The target was a DNA-binding response regulator from Balneolaceae, and the sequence used may represent just one domain of the protein. Its binding site was largely helical, combining nonpolar and aromatic side chains with several arginines. The binder was a helical miniprotein of 64 residues.

Target sequence: MKNGDKQVTNTLTLLEAYSLLSRNECRVLRKMAEGKSNRQIARELFISKKTVENHICNIGCVLNKKGKGLVRAWIDKEQARFLHPK

Starting binder sequence: PNEDADEKVENIADVIERMIKSEPSKKEIRLALSLLKSYMKYPEKLSPETFERAQELYEQLEAL

A model of the two together, with the target as the first chain:
């Protein structure tokens, strides 16, 4: 346990994410940061839910958060200070 | 394109405004300053309004 925790070295912030991502990925990420579900995002952007899932996958690749739900978990846990409950 | 840069800066600015209200660390302040500076380097890619917003936030962050 003592030597295995090297998580601190791979942190990206929401600021860096917006700088690295494409326009469509930024729009999806922004709505995720606003607490919107994939269904809501799809409706608001006039795209399919599958397309939203593909964008989230691409976001995960850029952020090194590969795996289902990891981008959302990152938003909820590691970037909570930047999220604003309405 | 110029619209792409404007949209990115506006997204970054929204995050920075929330960050300022949440007692940001010195590391987060330095990152925000660096990102704003990189976009302000090319003011011709930004609308005047977006550039002014970035500049105002840059000054606010320097004051922290």
């Amino acid at each position: 346990m003592k030597n295995g925790d090297k998580q601190v070295t791979n942190t990206l912030t929401l600021l860096e994410a917006y700088s690295l991502l494409s326009r469509n990925e930024c729009r999806v990420l922004r709505k995720m940061a606003e607490g919107k579900s994939n269904r809501q995002i799809a409706r608001e952007l006039f795209i399919s839910k599958k397309t939203v899932e593909n964008h989230i996958c691409n976001i995960g690749c850029v952020l090194n958060k590969k795996g289902k739900g990891l981008v959302r978990a990152w938003i909820d846990k590691e970037q909570a200070r930047f999220l604003h409950p309405k | 394109p110029n619209e792409d840069a404007d949209e990115k800066v506006e997204n970054i600015a929204d995050v920075i405004e929330r960050m300022i209200k949440s007692e940001p660390s010195k590391k987060e302040i330095r990152l925000a300053l660096s990102l704003l500076k990189s976009y302000m380097k090319y003011p011709e890619k930004l609308s005047p309004e977006t550039f002014e917003r970035a500049q105002e936030l840059y000054e606010q962050l320097e004051a922290l």

All structures and binding outcomes described here were computational predictions, and none was measured. Each mutant carried one replacement in the binder and was compared with the parent, meaning the best design up to that point.

## Mutant 1: V15H

V15H was computed to be unfavorable. In the binder's first helix, V15 had rested against a hydrophobic patch formed by target L14, L15, Y18 and F82. The mutant could not be placed reliably on the target, so the larger, more polar histidine may have fitted poorly in this setting. Valine was kept.

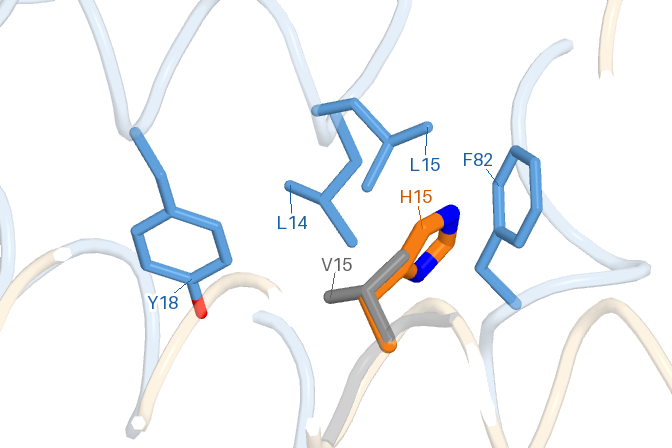
V15H superposed on the parent's pose near target L14, L15, Y18 and F82, with the old side chain gray, the new one orange and target residues blue. The close-ups each come from a single predicted structure, whose polar contacts are dashed; some don't hold up in repeat predictions, and the text doesn't count them.

## Mutant 2: S22R

The modelled interaction was about as strong with S22R as without it. The binder's loop serine had only grazed target R81, whereas arginine lay against target R81 and F82 and hydrogen-bonded to the R81 backbone. Meanwhile, the binder's second helix exchanged contacts with target T13 and E16 for others with T11 and L12. The rearrangement brought no net benefit and was not adopted.

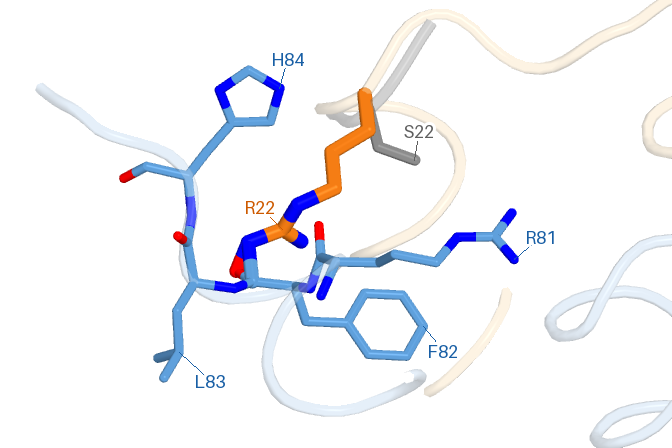
S22R near target R81, F82, L83 and H84, with the parent superposed on the mutant's pose.

## Mutant 3: M19K

M19K made the modelled interaction much weaker. Binder M19, in the first helix, had lain against the ring of target F82, and the mutant had no dependable binding arrangement. Lysine is similar in length but positively charged, which probably suited neither the nonpolar ring nor the neighboring target R81. Methionine stayed.

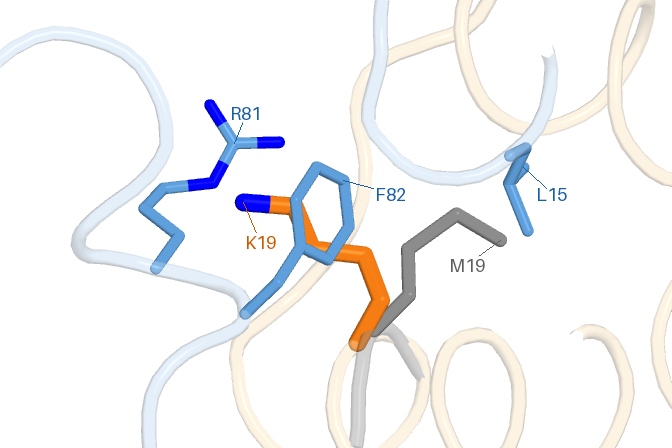
M19K superposed on the parent's pose near target L15, R81 and F82.

## Mutant 4: K8R

K8R was computed to be roughly neutral. From the first helix, binder K8 had donated hydrogen bonds to the backbone of target S19 and L21 while touching C26. Arginine preserved those bonds and added one to the target Y18 backbone, but the C26 contact disappeared, as did the salt bridge between binder D4 and target R23. Either long, basic side chain seemed able to serve these backbone carbonyls, and lysine remained.

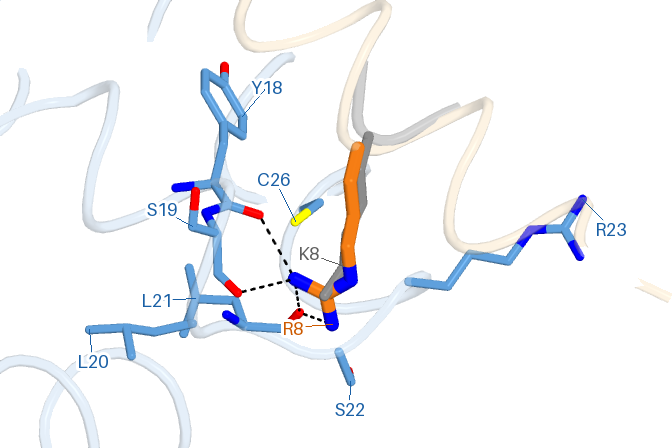
K8R beside target Y18, S19, L21, R23 and C26.

## Mutant 5: D4Y

With D4Y, the modelled interaction hardly changed. Binder D4, near the start of the first helix, had formed a salt bridge with target R23. Tyrosine instead leaned on target S22 and R23 and hydrogen-bonded to the L21 backbone. These contacts apparently compensated for the lost charge pair without improving on it, so the parent was unchanged.

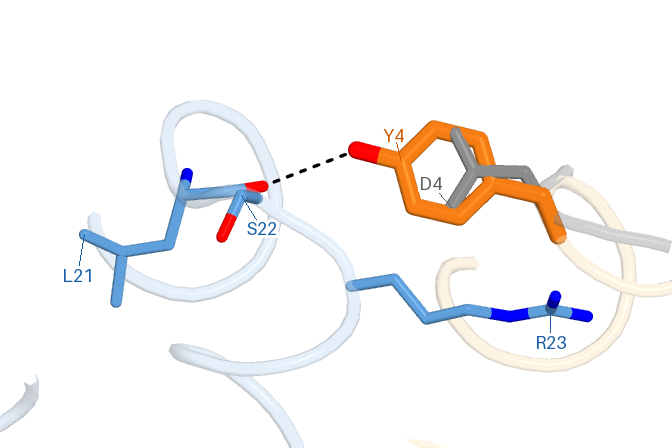
D4Y beside target L21, S22 and R23.

## Mutant 6: R18K

R18K had little computed effect. Like the arginine it replaced in the binder's first helix, lysine ran alongside target F82 and hydrogen-bonded to its backbone. Both residues offer a flexible hydrocarbon stem ending in a hydrogen-bond donor. Contacts of binder M19 with target F82 and binder L31 with target T13 were lost without evident cost. Arginine was retained.

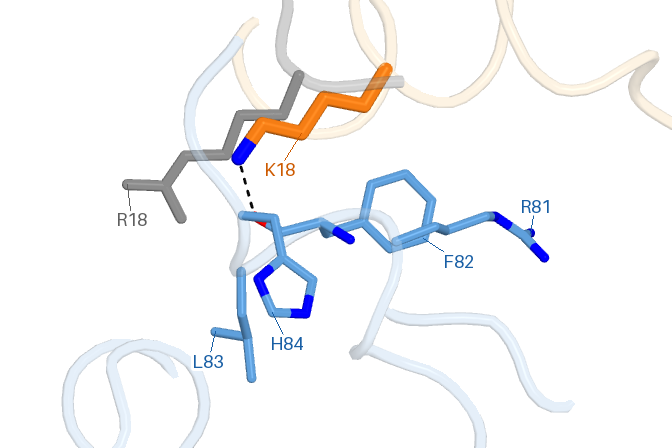
R18K beside target R81, F82, L83 and H84.

## Mutant 7: R18L

The modelled interaction became weaker with R18L. No reliable complex emerged to show what became of the contact between binder position 18 and target F82. Leucine could not have made arginine's hydrogen bond, and its shorter, branched side chain may also have reached the ring less easily. The replacement was discarded.

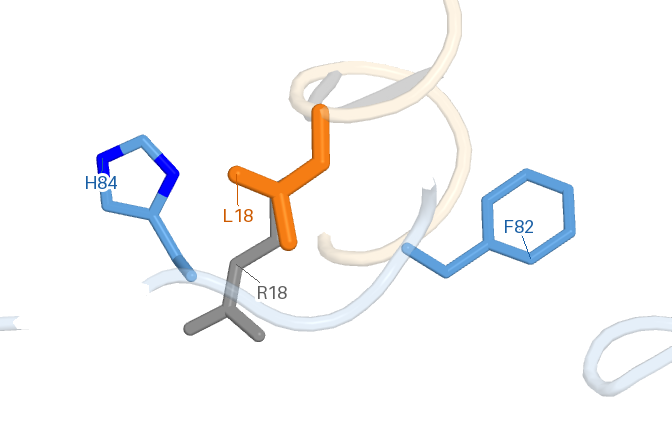
R18L superposed on the parent's pose near target F82 and H84.

## Mutant 8: L35R

L35R was computed to be neither favorable nor unfavorable. In the binder's second helix, L35 had contacted target L15, while arginine only brushed target E16 and S19. That a nonpolar contact could be surrendered so cheaply suggested that this position contributed little. Leucine stayed in place.

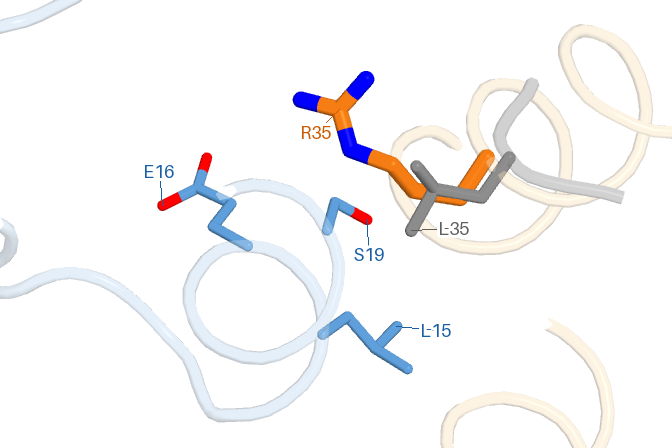
L35R beside target L15, E16 and S19.

## Mutant 9: N11I

N11I was computed to be favorable. Binder N11, in the first helix, had touched target Y18 and hydrogen-bonded to R30. Isoleucine gave up that bond and settled against both residues, probably because a nonpolar side chain better matched the tyrosine ring and the arginine's hydrocarbon stem. Elsewhere, binder L35 gained contact with target S19, while binder V15 lost target F82 and binder L31 lost target T13. This mutant became the parent.

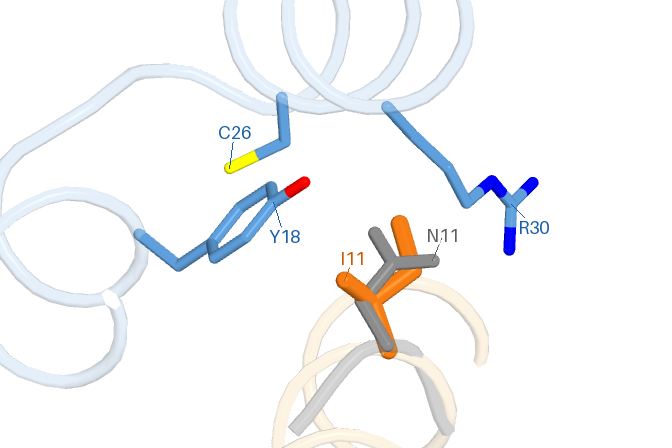
N11I beside target Y18, C26 and R30.

## Mutant 10: E7M

E7M was computed to be strongly unfavorable. In the parent's first helix, E7 had formed salt bridges with target R27 and R30. Uncharged methionine could not reproduce them, and the mutant's placement was uncertain. The likely lesson was that these clustered arginines needed a negative partner here, and glutamate was kept.

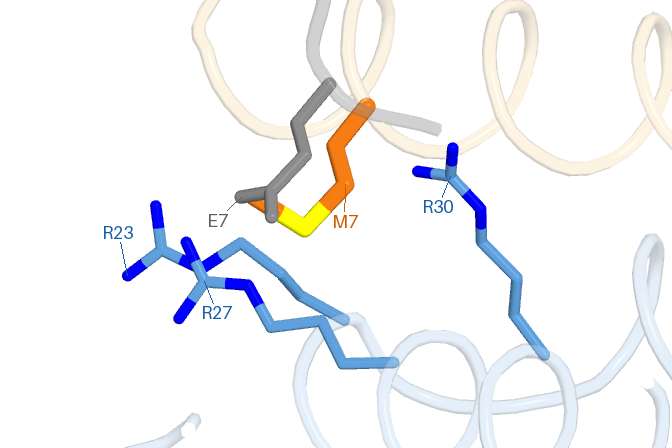
E7M near target R23, R27 and R30.

## Mutant 11: I11V

I11V weakened the modelled interaction. Binder I11 had been in contact with target Y18 and R30, but the valine mutant gave no trustworthy arrangement. Valine shares isoleucine's nonpolar, branched character and is one carbon smaller, suggesting that the position needed sufficient reach as well as hydrophobicity. The parent kept I11.

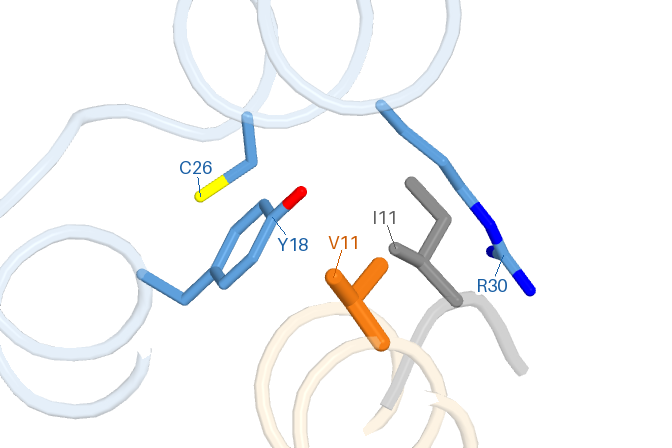
I11V near target Y18, C26 and R30.

## Mutant 12: L35I

After L35I, the modelled interaction was essentially the same. Isoleucine met target L15 and S19 just as leucine had. Together with the arginine mutant, this pointed to a permissive position on the binder's second helix. The replacement was not carried forward.

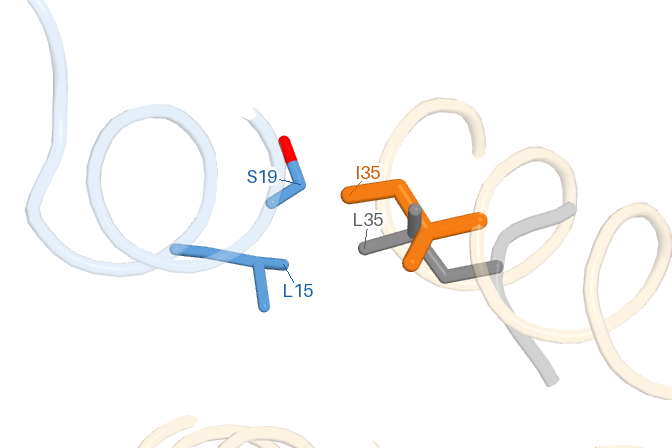
L35I beside target L15 and S19.

## Mutant 13: V15W

V15W was computed to be unfavorable. Binder V15 had sat against target L14, L15 and Y18, and with tryptophan the complex could not be modelled reliably. Although an aromatic side chain can suit such a surface chemically, the fused rings may have been too bulky for the space. The parent stood.

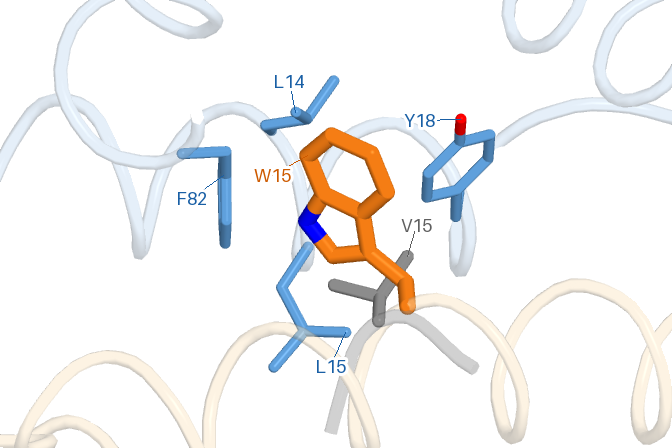
V15W near target L14, L15, Y18 and F82.

## Mutant 14: V15H

V15H, now made in the parent carrying I11, strengthened the modelled interaction. Histidine kept valine's contacts with target L14, L15 and Y18 and also reached F82. In addition, binder E7 came to rest against target R23, and binder I11 against target R27.

The same replacement had been computed to be unfavorable in the starting design, which differed from this parent only by N11I. Binder positions 11 and 15 lay one helical turn apart and shared target Y18, so isoleucine may have seated the helix in a way that accommodated the histidine ring. The mutant with I11 and H15 became the parent.

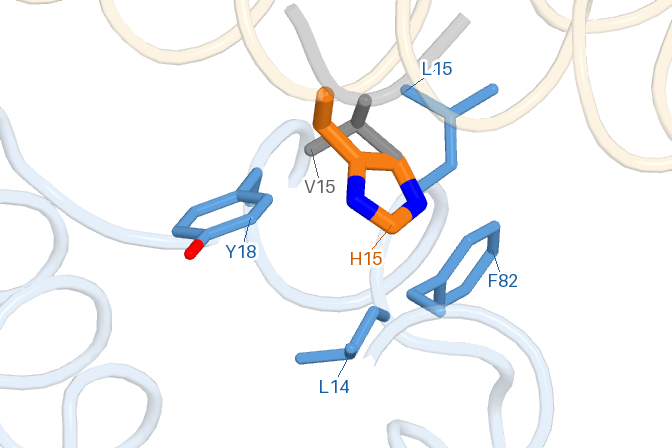
V15H beside target L14, L15, Y18 and F82.

## Mutant 15: D4E

With D4E, the modelled interaction became much stronger. Both the old and new binder residues lay against target R23 and formed a salt bridge with it, so the contacts did not explain the size of the gain. Glutamate's extra methylene may have improved the geometry of the charge pair, and glutamate also generally favors a helix more than aspartate does. E4 joined I11 and H15 in the parent.

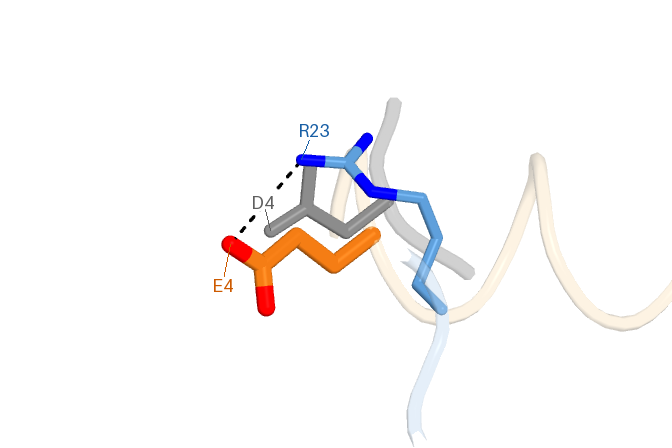
D4E beside target R23.

## Mutant 16: R18M

R18M left the modelled interaction about where it was. In this parent, binder R18 touched target F82 without the earlier hydrogen bond, and methionine made the same contact. The tolerance of lysine and methionine, but not leucine, suggested that a long, unbranched side chain mattered more than charge, although methionine was tested in a different parent. Arginine remained.

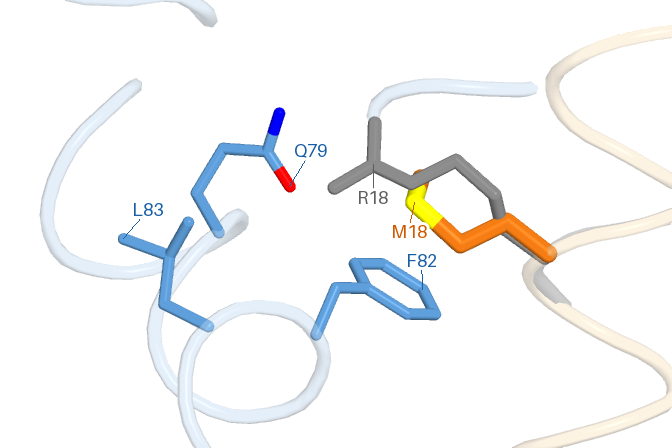
R18M beside target Q79, F82 and L83.

## Mutant 17: E59D

E59D made no appreciable computed difference. The position lay in the binder's third helix, where neither acid had a persistent contact with the target. Shortening the side chain therefore had little opportunity to affect the interface, and the replacement was not kept.

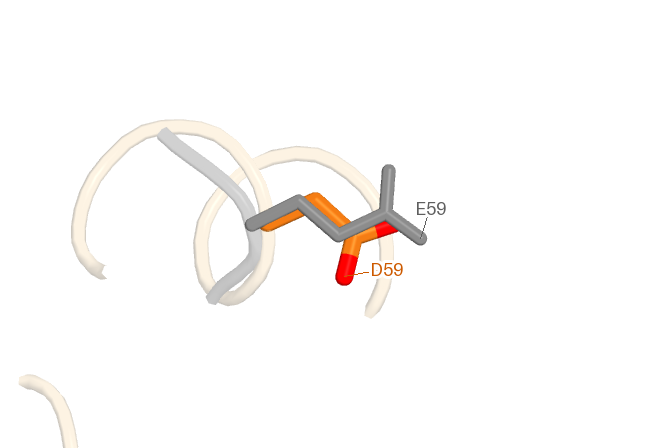
E59D, with no target residue close enough to be drawn.

## The resulting design

The best design overall was mutant 15, which carried D4E, N11I and V15H. Its interface was predicted with confidence, and its modelled interaction was much stronger than that of the starting design.

Final binder sequence: PNEEADEKVEIIADHIERMIKSEPSKKEIRLALSLLKSYMKYPEKLSPETFERAQELYEQLEAL

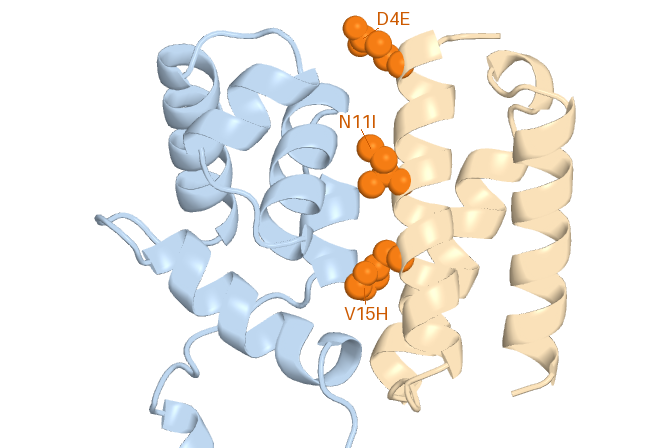
The final complex, with the target pale blue, the binder pale orange and the side chains that differ from the start shown as orange spheres.

## What the target wanted from a binder

The predictions favored a first helix that paired acids with the target's arginines and laid well-sized side chains on its hydrophobic patch. Glutamate was preferred at binder position 4, facing target R23, and at position 7, facing target R23 and R27. Binder position 11 favored isoleucine, which finally lay among target Y18, C26, R27 and R30. Only with I11 present was histidine favored at position 15, against target L14, L15, Y18 and F82.

Lysine or arginine at binder position 8 satisfied the target backbone at S19 and L21, and long, unbranched side chains suited position 18 beside target F82. Binder D14 and E28 formed salt bridges with target R30 and R81, respectively, and binder I12, I16 and L31 added nonpolar contacts, but none of these was tested by replacement. Binder positions 22, 35 and 59 tolerated the changes tried.

The predictions argued against removing the charge at binder position 7, shrinking I11 to valine, or placing tryptophan at 15, leucine at 18 or lysine at 19. They also showed that a replacement rejected in one parent could be favored once a neighboring residue had changed.